Designing a nanobody against a bacterial nucleotidyltransferase

Target nucleotidyltransferase: MIDISSLKKAAASLERAVSRAKQSPRDTELRDAVIQRFECTYELCWKMLKRQLEAESANPSEIDGLSFKDLLRQGAERGIVRDVEVWFVYRDQRNITAHVYDEKKAASVYQTACQFLEDAQLLLKALEGRQK

Starting nanobody, numbered sequentially along its chain: QVQLQESGGGLVQAGDSLRLSCAASGRTGLINDMGWFRQAPGKEREFVAGIENYDGTTHYADFVKGRFTISRDNVKNTVYLQMNSLKPEDTAVYYCAAILAYNDLRKSSSYLYWGQGTQVTVSS

Predicted complex (target, then binder):
């Protein structure tokens, strides 16, 4: 059993920011909040996935050594992660969040963050269902 | 998942026009940009035109500027390539493709999803 409470809080915070930003699409402070919460929620998603796979593994040290891509593929094999290749896109977009002063990059990451919310919620639901 | 379906290819004569369509389905909200590429036998796939979802900004390869126009219908999630004044050298399989991350629209490696392709043949 792993503690997913931080991921629950982060996903809820992202959901509220996305909802508010959609109501005020020109508000760049709300857009920046969505981008920031995407970054935080994304980090918690892969960390909680890693901890869950370690908890399920007979040899947790093999999970510790997996690349990001292999970790996601194992998550997909176990039904925790949907659409592995979209998660690679999320990583690429997370990596450019430091450049959100560029308007087109900020808009692109914001669009990704809005779509990422669904995948984060599905991952959270899968993790919740695996707790005893 | 995003699925792309091209249509509108065919056999035409030099000077004719064709309109290609690319319908996107599935998680279309993931699409950052869309583009058209073409590939003649024995050649590398080359950029033809692209359109940014953000503001509709269009991009064209030098060889098609002035003859081809890319456009988008957001309600139908469909991108079009209007090809006018077709030449025999435009003969190729034309592919629709989609970028999900911020990336270079002119590079084929930027595109994660691809349609099956539609043949355009321009006879002299």
């Amino acid at each position: 059993m792993i503690d997913i409470s931080s991921l629950k809080k982060a996903a809820a915070s992202l959901e509220r920011a996305v909802s508010r930003a959609k109501q005020s699409p020109r508000d760049t402070e709300l857009r920046d909040a969505v981008i920031q919460r995407f970054e935080c929620t994304y980090e918690l998603c892969w960390k909680m996935l890693k901890r869950q796979l370690e908890a399920e593994s007979a040899n947790p040290s093999e999970i510790d050594g997996l690349s990001f891509k292999d970790l996601l593929r194992q998550g997909a094999e176990r039904g925790i992660v949907r659409d592995v290749e979209v998660w690679f896109v999320y990583r690429d977009q997370r990596n450019i969040t430091a450049h959100v002063y560029d308007e087109k990059k900020a808009a692109s990451v914001y669009q990704t963050a809005c779509q990422f919310l669904e995948d984060a919620q599905l991952l959270l639901k899968a993790l919740e269902g695996r707790q005893k | 998942q995003v699925q792309l379906q091209e249509s509108g290819g065919g056999l035409v004569q030099a000077g004719d026009s064709l309109r290609l369509s690319c319908a996107a389905s599935g998680r279309t909200g993931l699409i950052n940009d869309m583009g058209w590429f073409r590939q003649a036998p024995g050649k590398e796939r080359e950029f033809v035109a692209g359109i940014e979802n953000y503001d509709g900004t269009t991009h064209y390869a030098d060889f098609v500027k002035g003859r081809f126009t890319i456009s988008r219908d957001n309600v139908k999630n469909t991108v079009y390539l209007q090809m006018n004044s077709l030449k025999p050298e435009d003969t190729a399989v034309y592919y629709c493709a989609a970028i999900l991350a911020y990336n270079d629209l002119r590079k084929s490696s930027s595109y994660l999803y691809w349609g099956q392709g539609t043949q355009v043949t321009v006879s002299s």

All structures and outcomes here are computed predictions, and none rests on a binding measurement.

1. The first candidate combines N32Q in CDR1 with L100P and A101I in CDR3, and gives a large predicted gain. N32 hydrogen bonds to target S108; the longer Q32 bonds to both the side chain and backbone of S108, reaches T112 and lies against Q111. P100 keeps the leucine's contact with target V89, while I101 extends the alanine's contact with target Q93 to V89 and D92. The credit cannot be divided from this comparison, and all three substitutions pass into the new parent.

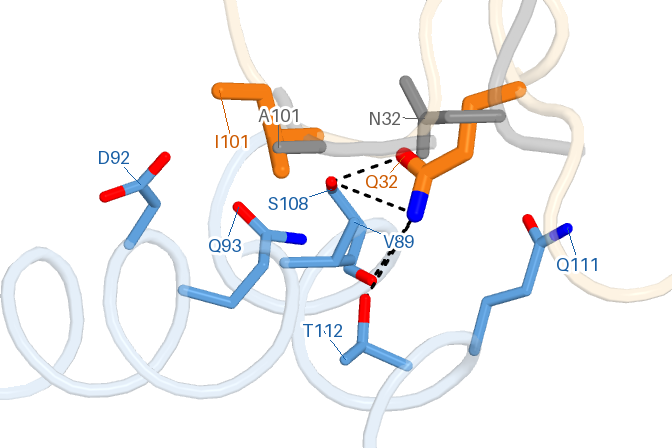
N32Q and A101I near target V89, Q93, S108 and T112, with old side chains gray, new ones orange and target residues blue. In every panel, a dashed line is a polar contact in that particular model; the text follows the consensus of the predictions, so the two can differ.

2. With R27L, I31Y and Q32F, all in CDR1, the candidate ranks far worse than the parent. The model cannot place it reliably, so its contacts are unknown. Leucine cannot form the salt bridges of R27 to target E118 and D119, nor phenylalanine the hydrogen bonds of Q32, while tyrosine adds bulk where the backbone bonds to target Q111. Any of these could contribute.

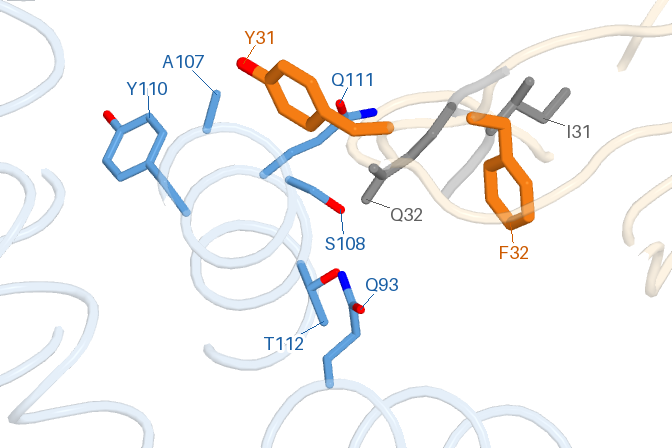
I31Y and Q32F overlaid on the parent's pose, near target S108, Q111 and T112.

3. R27L alone makes predicted binding much weaker, and the binding mode is again uncertain. In the parent, arginine pairs with acidic target E118 and D119 and hydrogen bonds to the backbone of Q115. A hydrocarbon side chain can do neither, which probably explains the loss.

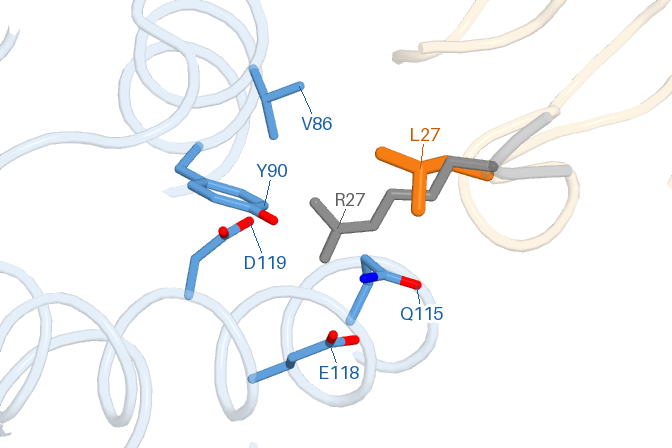
R27L beside target Q115, E118 and D119.

4. L30H, in CDR1, is strongly disfavored by the calculation. The parent's leucine rests against target V86 and Q115, whereas the histidine candidate has no dependable placement. A flat, polar ring is plausibly a poor replacement for an aliphatic group next to valine.

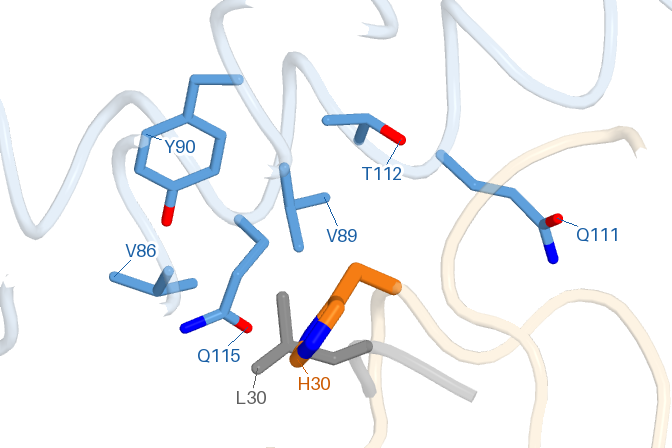
L30H among target V86, V89 and Q115.

5. Combining G29S and I31H in CDR1 with Y54W in CDR2 produces a large predicted loss. In the parent, the backbones of G29 and I31 hydrogen bond to target Q111, and Y54 bonds to target E103 while covering K104 and A107. Serine may restrict a turn that glycine permits, and tryptophan lacks the tyrosine hydroxyl, but without a trustworthy complex the cause stays open.

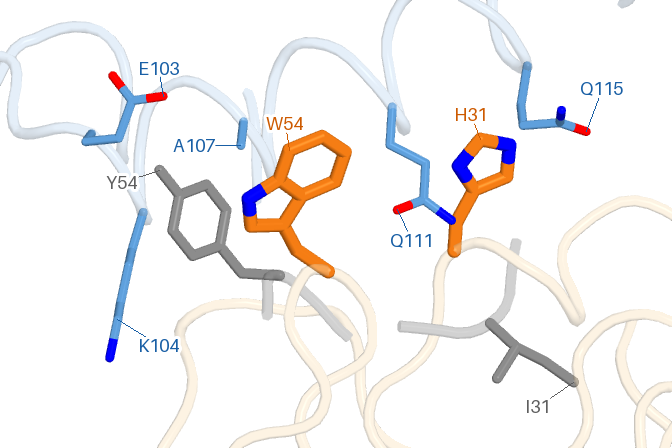
Y54W and I31H superimposed on the parent's pose, near target E103, K104, A107 and Q111.

6. N53H, in CDR2, leaves predicted binding essentially unchanged. Histidine preserves the asparagine's hydrogen bond to target Q111 and also leans against that residue. The added contact brings no evident benefit, so the parent keeps N53.

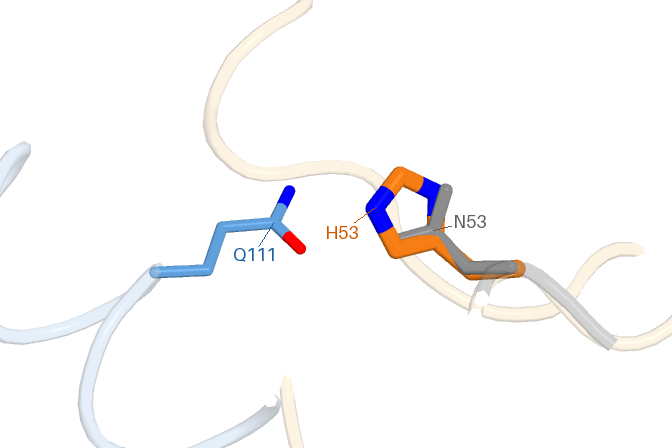
N53H next to target Q111.

7. The I31G candidate is far less likely to bind, by the model, which finds no convincing position for it. The contacts do not explain this, since I31 bonds to target Q111 through its backbone, which glycine retains. One possibility is that removing the side chain makes CDR1 too flexible to hold its shape.

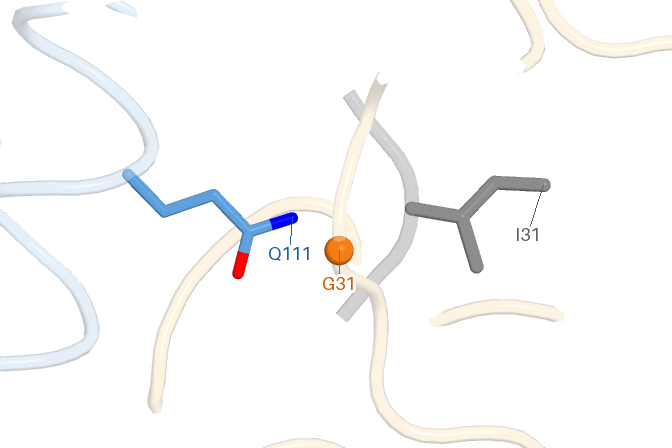
I31G shown in the parent's pose, with target Q111.

8. Q32N restores the starting residue and ranks worse. The shorter amide only grazes target S108 and Q111, giving up the glutamine's hydrogen bonds to S108 and T112. CDR3 also loosens: I101 loses target V89 and D92, and Y102 loses its backbone bond to target Q93. This isolates Q32 as a contributor to the first candidate's predicted gain, and suggests that its reach helps seat the neighboring loop.

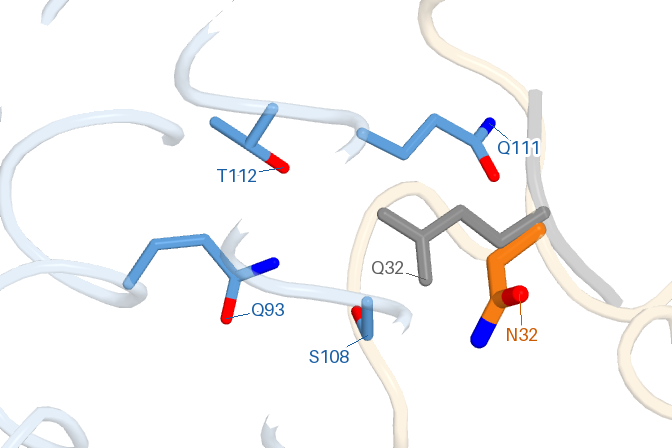
Q32N with target Q93, S108, Q111 and T112.

9. Q32T, together with P100R and Y113F in CDR3, makes predicted binding much weaker. No reliable arrangement emerges. Threonine is probably too short to reproduce the Q32 hydrogen bonds, and arginine puts a long, charged group where proline meets target V89. Y113 only brushes V89 in the parent, but the separate effects are unresolved.

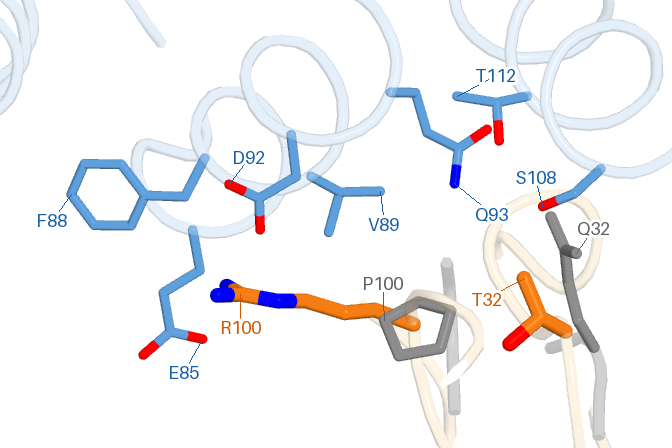
Q32T and P100R near target V89, D92, S108 and T112.

10. I101T is favored by the calculation and becomes the new parent. Threonine keeps the isoleucine's contacts with target V89 and Q93 but no longer touches D92. No new hydrogen bond appears, so the contacts offer little explanation. A smaller, partly polar side chain may suit a spot bordered by both valine and polar residues.

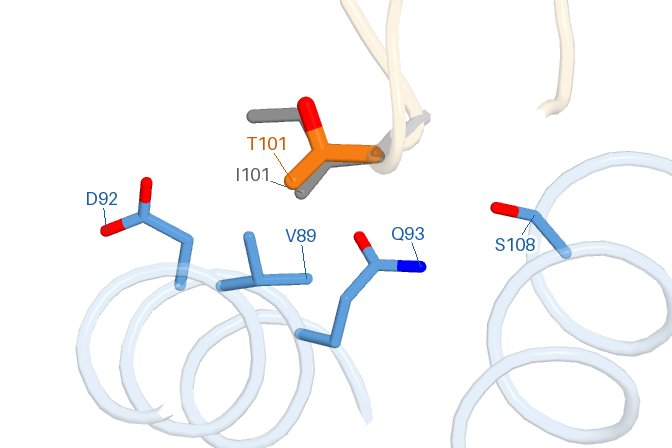
I101T beside target V89, D92 and Q93.

11. R27T brings a large predicted loss. Threonine makes only marginal contact with target Q115, and the salt bridges to E118 and D119 disappear. In CDR2, N53 loses its bond to target Q111 and Y54 its close fit against E103. Arginine does sit near the like charge of target R82, but both single replacements suggest that its attractions far outweigh that repulsion.

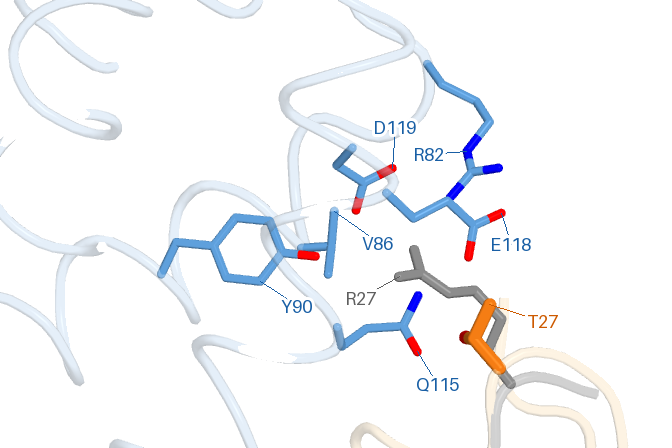
R27T near target R82, Q115, E118 and D119.

12. A candidate carrying E52R in CDR2 and T101N and L112F in CDR3 is less likely to bind, by the model. The salt bridge from E52 to target K104 gives way to two positive charges side by side. N101 gains a hydrogen bond to target D92 but leaves V89, and residue 112 shifts from target E85 to V89. The N53 bond and the fit of Y54 against target E103 are lost too. Charge reversal is a plausible cause, though it is not isolated.

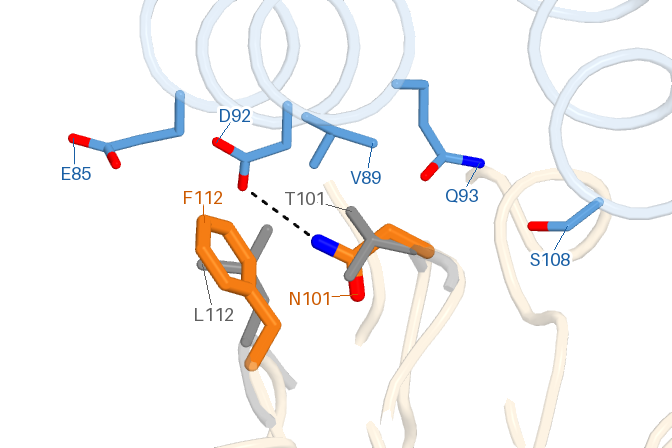
T101N and L112F with target E85, V89, D92 and Q93.

13. P100S, Y102G and L112V, all in CDR3, rank far worse together. Y102 lies across target I96, K104, K105 and S108, with backbone hydrogen bonds to Q93 and S108; glycine retains only a faint touch on those last two. S100 still meets target V89, but T101 no longer does, and V112 makes no lasting contact. Removing the broad aromatic surface is the likeliest explanation, although the other substitutions may add to it.

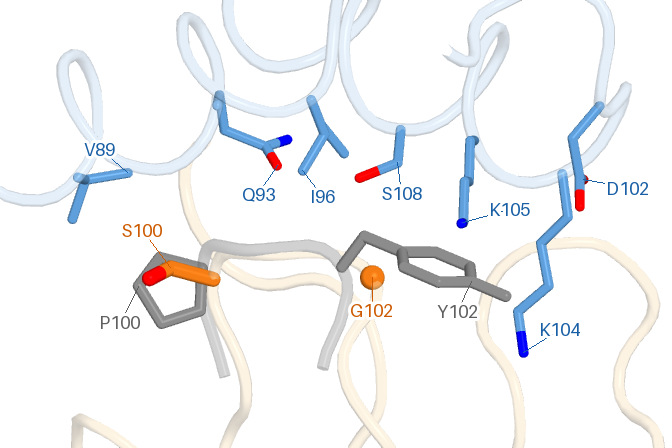
Y102G and P100S near target V89, Q93, I96, K104 and K105.

14. For Q32M, the calculation predicts a large loss and yields no well-defined complex. Methionine is about as long as glutamine but lacks the amide that bonds to target S108 and T112. Taken with Q32N, this suggests that the position needs both reach and hydrogen bonding.

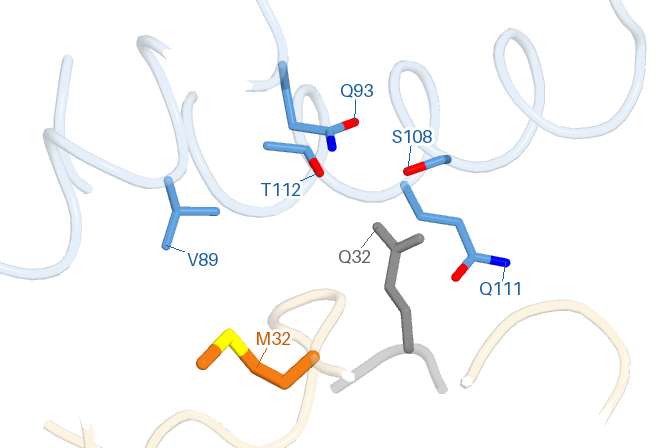
Q32M facing target S108, Q111 and T112.

15. The combination of R27V, L30T and T101Y is strongly disfavored, with a placement too uncertain to interpret. Valine removes the charge that pairs with target E118 and D119, threonine shortens the side chain that meets V86, and tyrosine may crowd V89 and Q93. Earlier substitutions at 27 suggest that losing arginine could be enough, so little is learned about the other two.

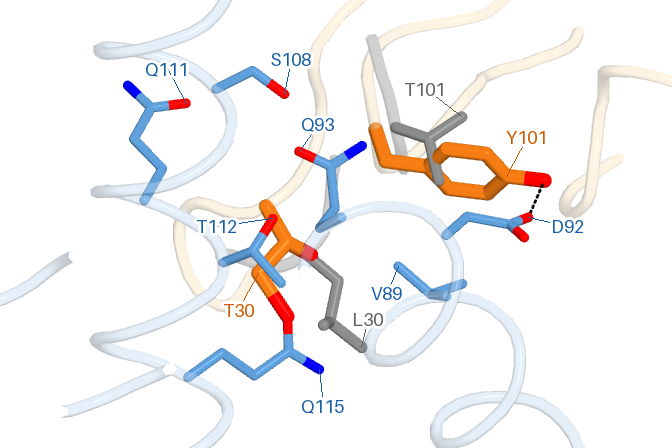
T101Y and L30T near target V89, Q93, T112 and Q115.

16. With Y54M, predicted binding is weaker. Methionine still touches target K104 and A107, but loses the tyrosine's hydrogen bond and close contact with E103. The adjacent N53 also loses its bond to target Q111. Nonpolar contact alone seems insufficient here.

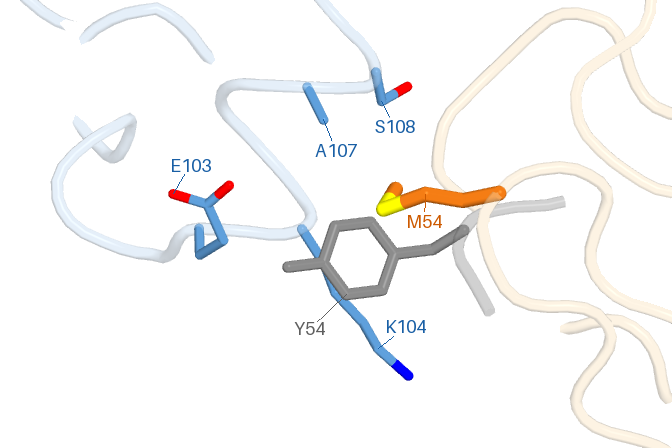
Y54M beside target E103, K104 and A107.

17. T101V, S109E and L112D, all in CDR3, together give a predicted loss. V101 meets target V89, D92 and Q93, as isoleucine did, and residue 109 has no persistent target contact before or after. D112 gives up the leucine's contact with target E85 and just skims V89. Repulsion from E85 or loss of the threonine hydroxyl could be responsible, and the parent stands.

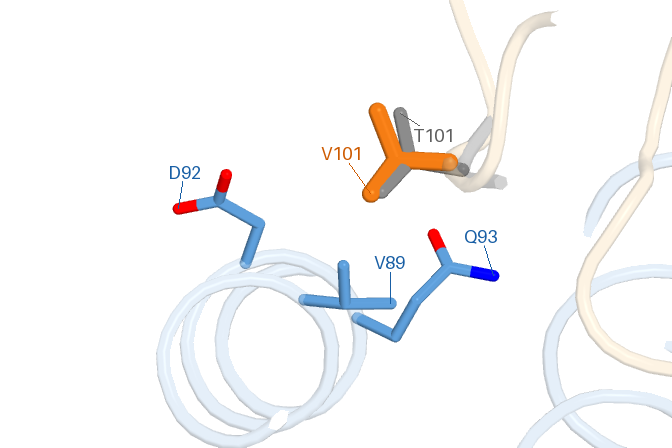
T101V with target V89, D92 and Q93.

18. I31L ranks about level with the parent and is not carried forward. Leucine maintains the backbone hydrogen bond to target Q111. Set beside I31G, this suggests that an aliphatic side chain supports the loop while its exact branching matters little.

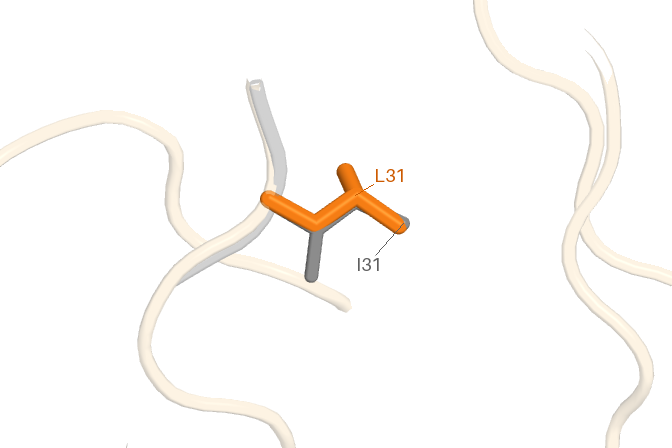
I31L in close-up, with no target residue near enough to be drawn.

The best design overall is candidate 10, which carries N32Q, L100P and A101T relative to the start. It ranks far better than the starting nanobody, and its interface is predicted with confidence.

Final nanobody: QVQLQESGGGLVQAGDSLRLSCAASGRTGLIQDMGWFRQAPGKEREFVAGIENYDGTTHYADFVKGRFTISRDNVKNTVYLQMNSLKPEDTAVYYCAAIPTYNDLRKSSSYLYWGQGTQVTVSS

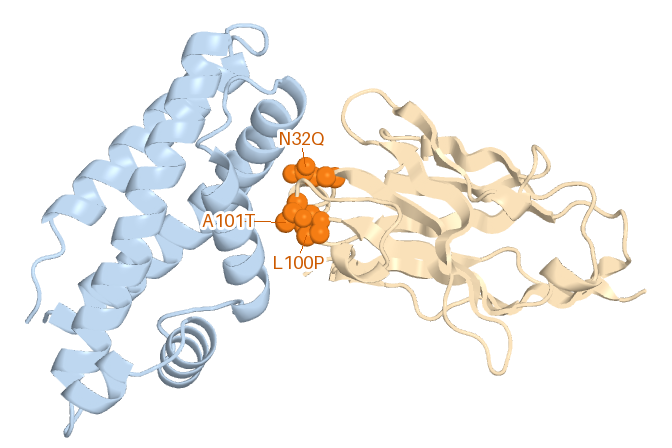
The whole final complex, with the target pale blue, the nanobody pale orange and side chains that differ from the start as orange spheres.

Against this largely helical surface, the predictions favor a CDR1 with R27 to pair with target E118 and D119, aliphatic L30 against target V86, and the long amide of Q32 for target S108 and T112. Position 31 accepts isoleucine or leucine. In CDR2, they favor Y54 at target E103 and accept asparagine or histidine at 53 for target Q111. In CDR3, threonine is preferred to isoleucine at 101, beside target V89 and Q93.

The case for acidic E52 opposite target K104, compact P100 at target V89, aromatic Y102 across target I96, K104 and K105, and L112 at target E85 is less direct, because these change only in combinations. The clearest things to avoid, by the model, are removing the charge at 27, histidine at 30, glycine at 31, a shorter or nonpolar side chain at 32, and replacing the phenol at 54 with a purely nonpolar group.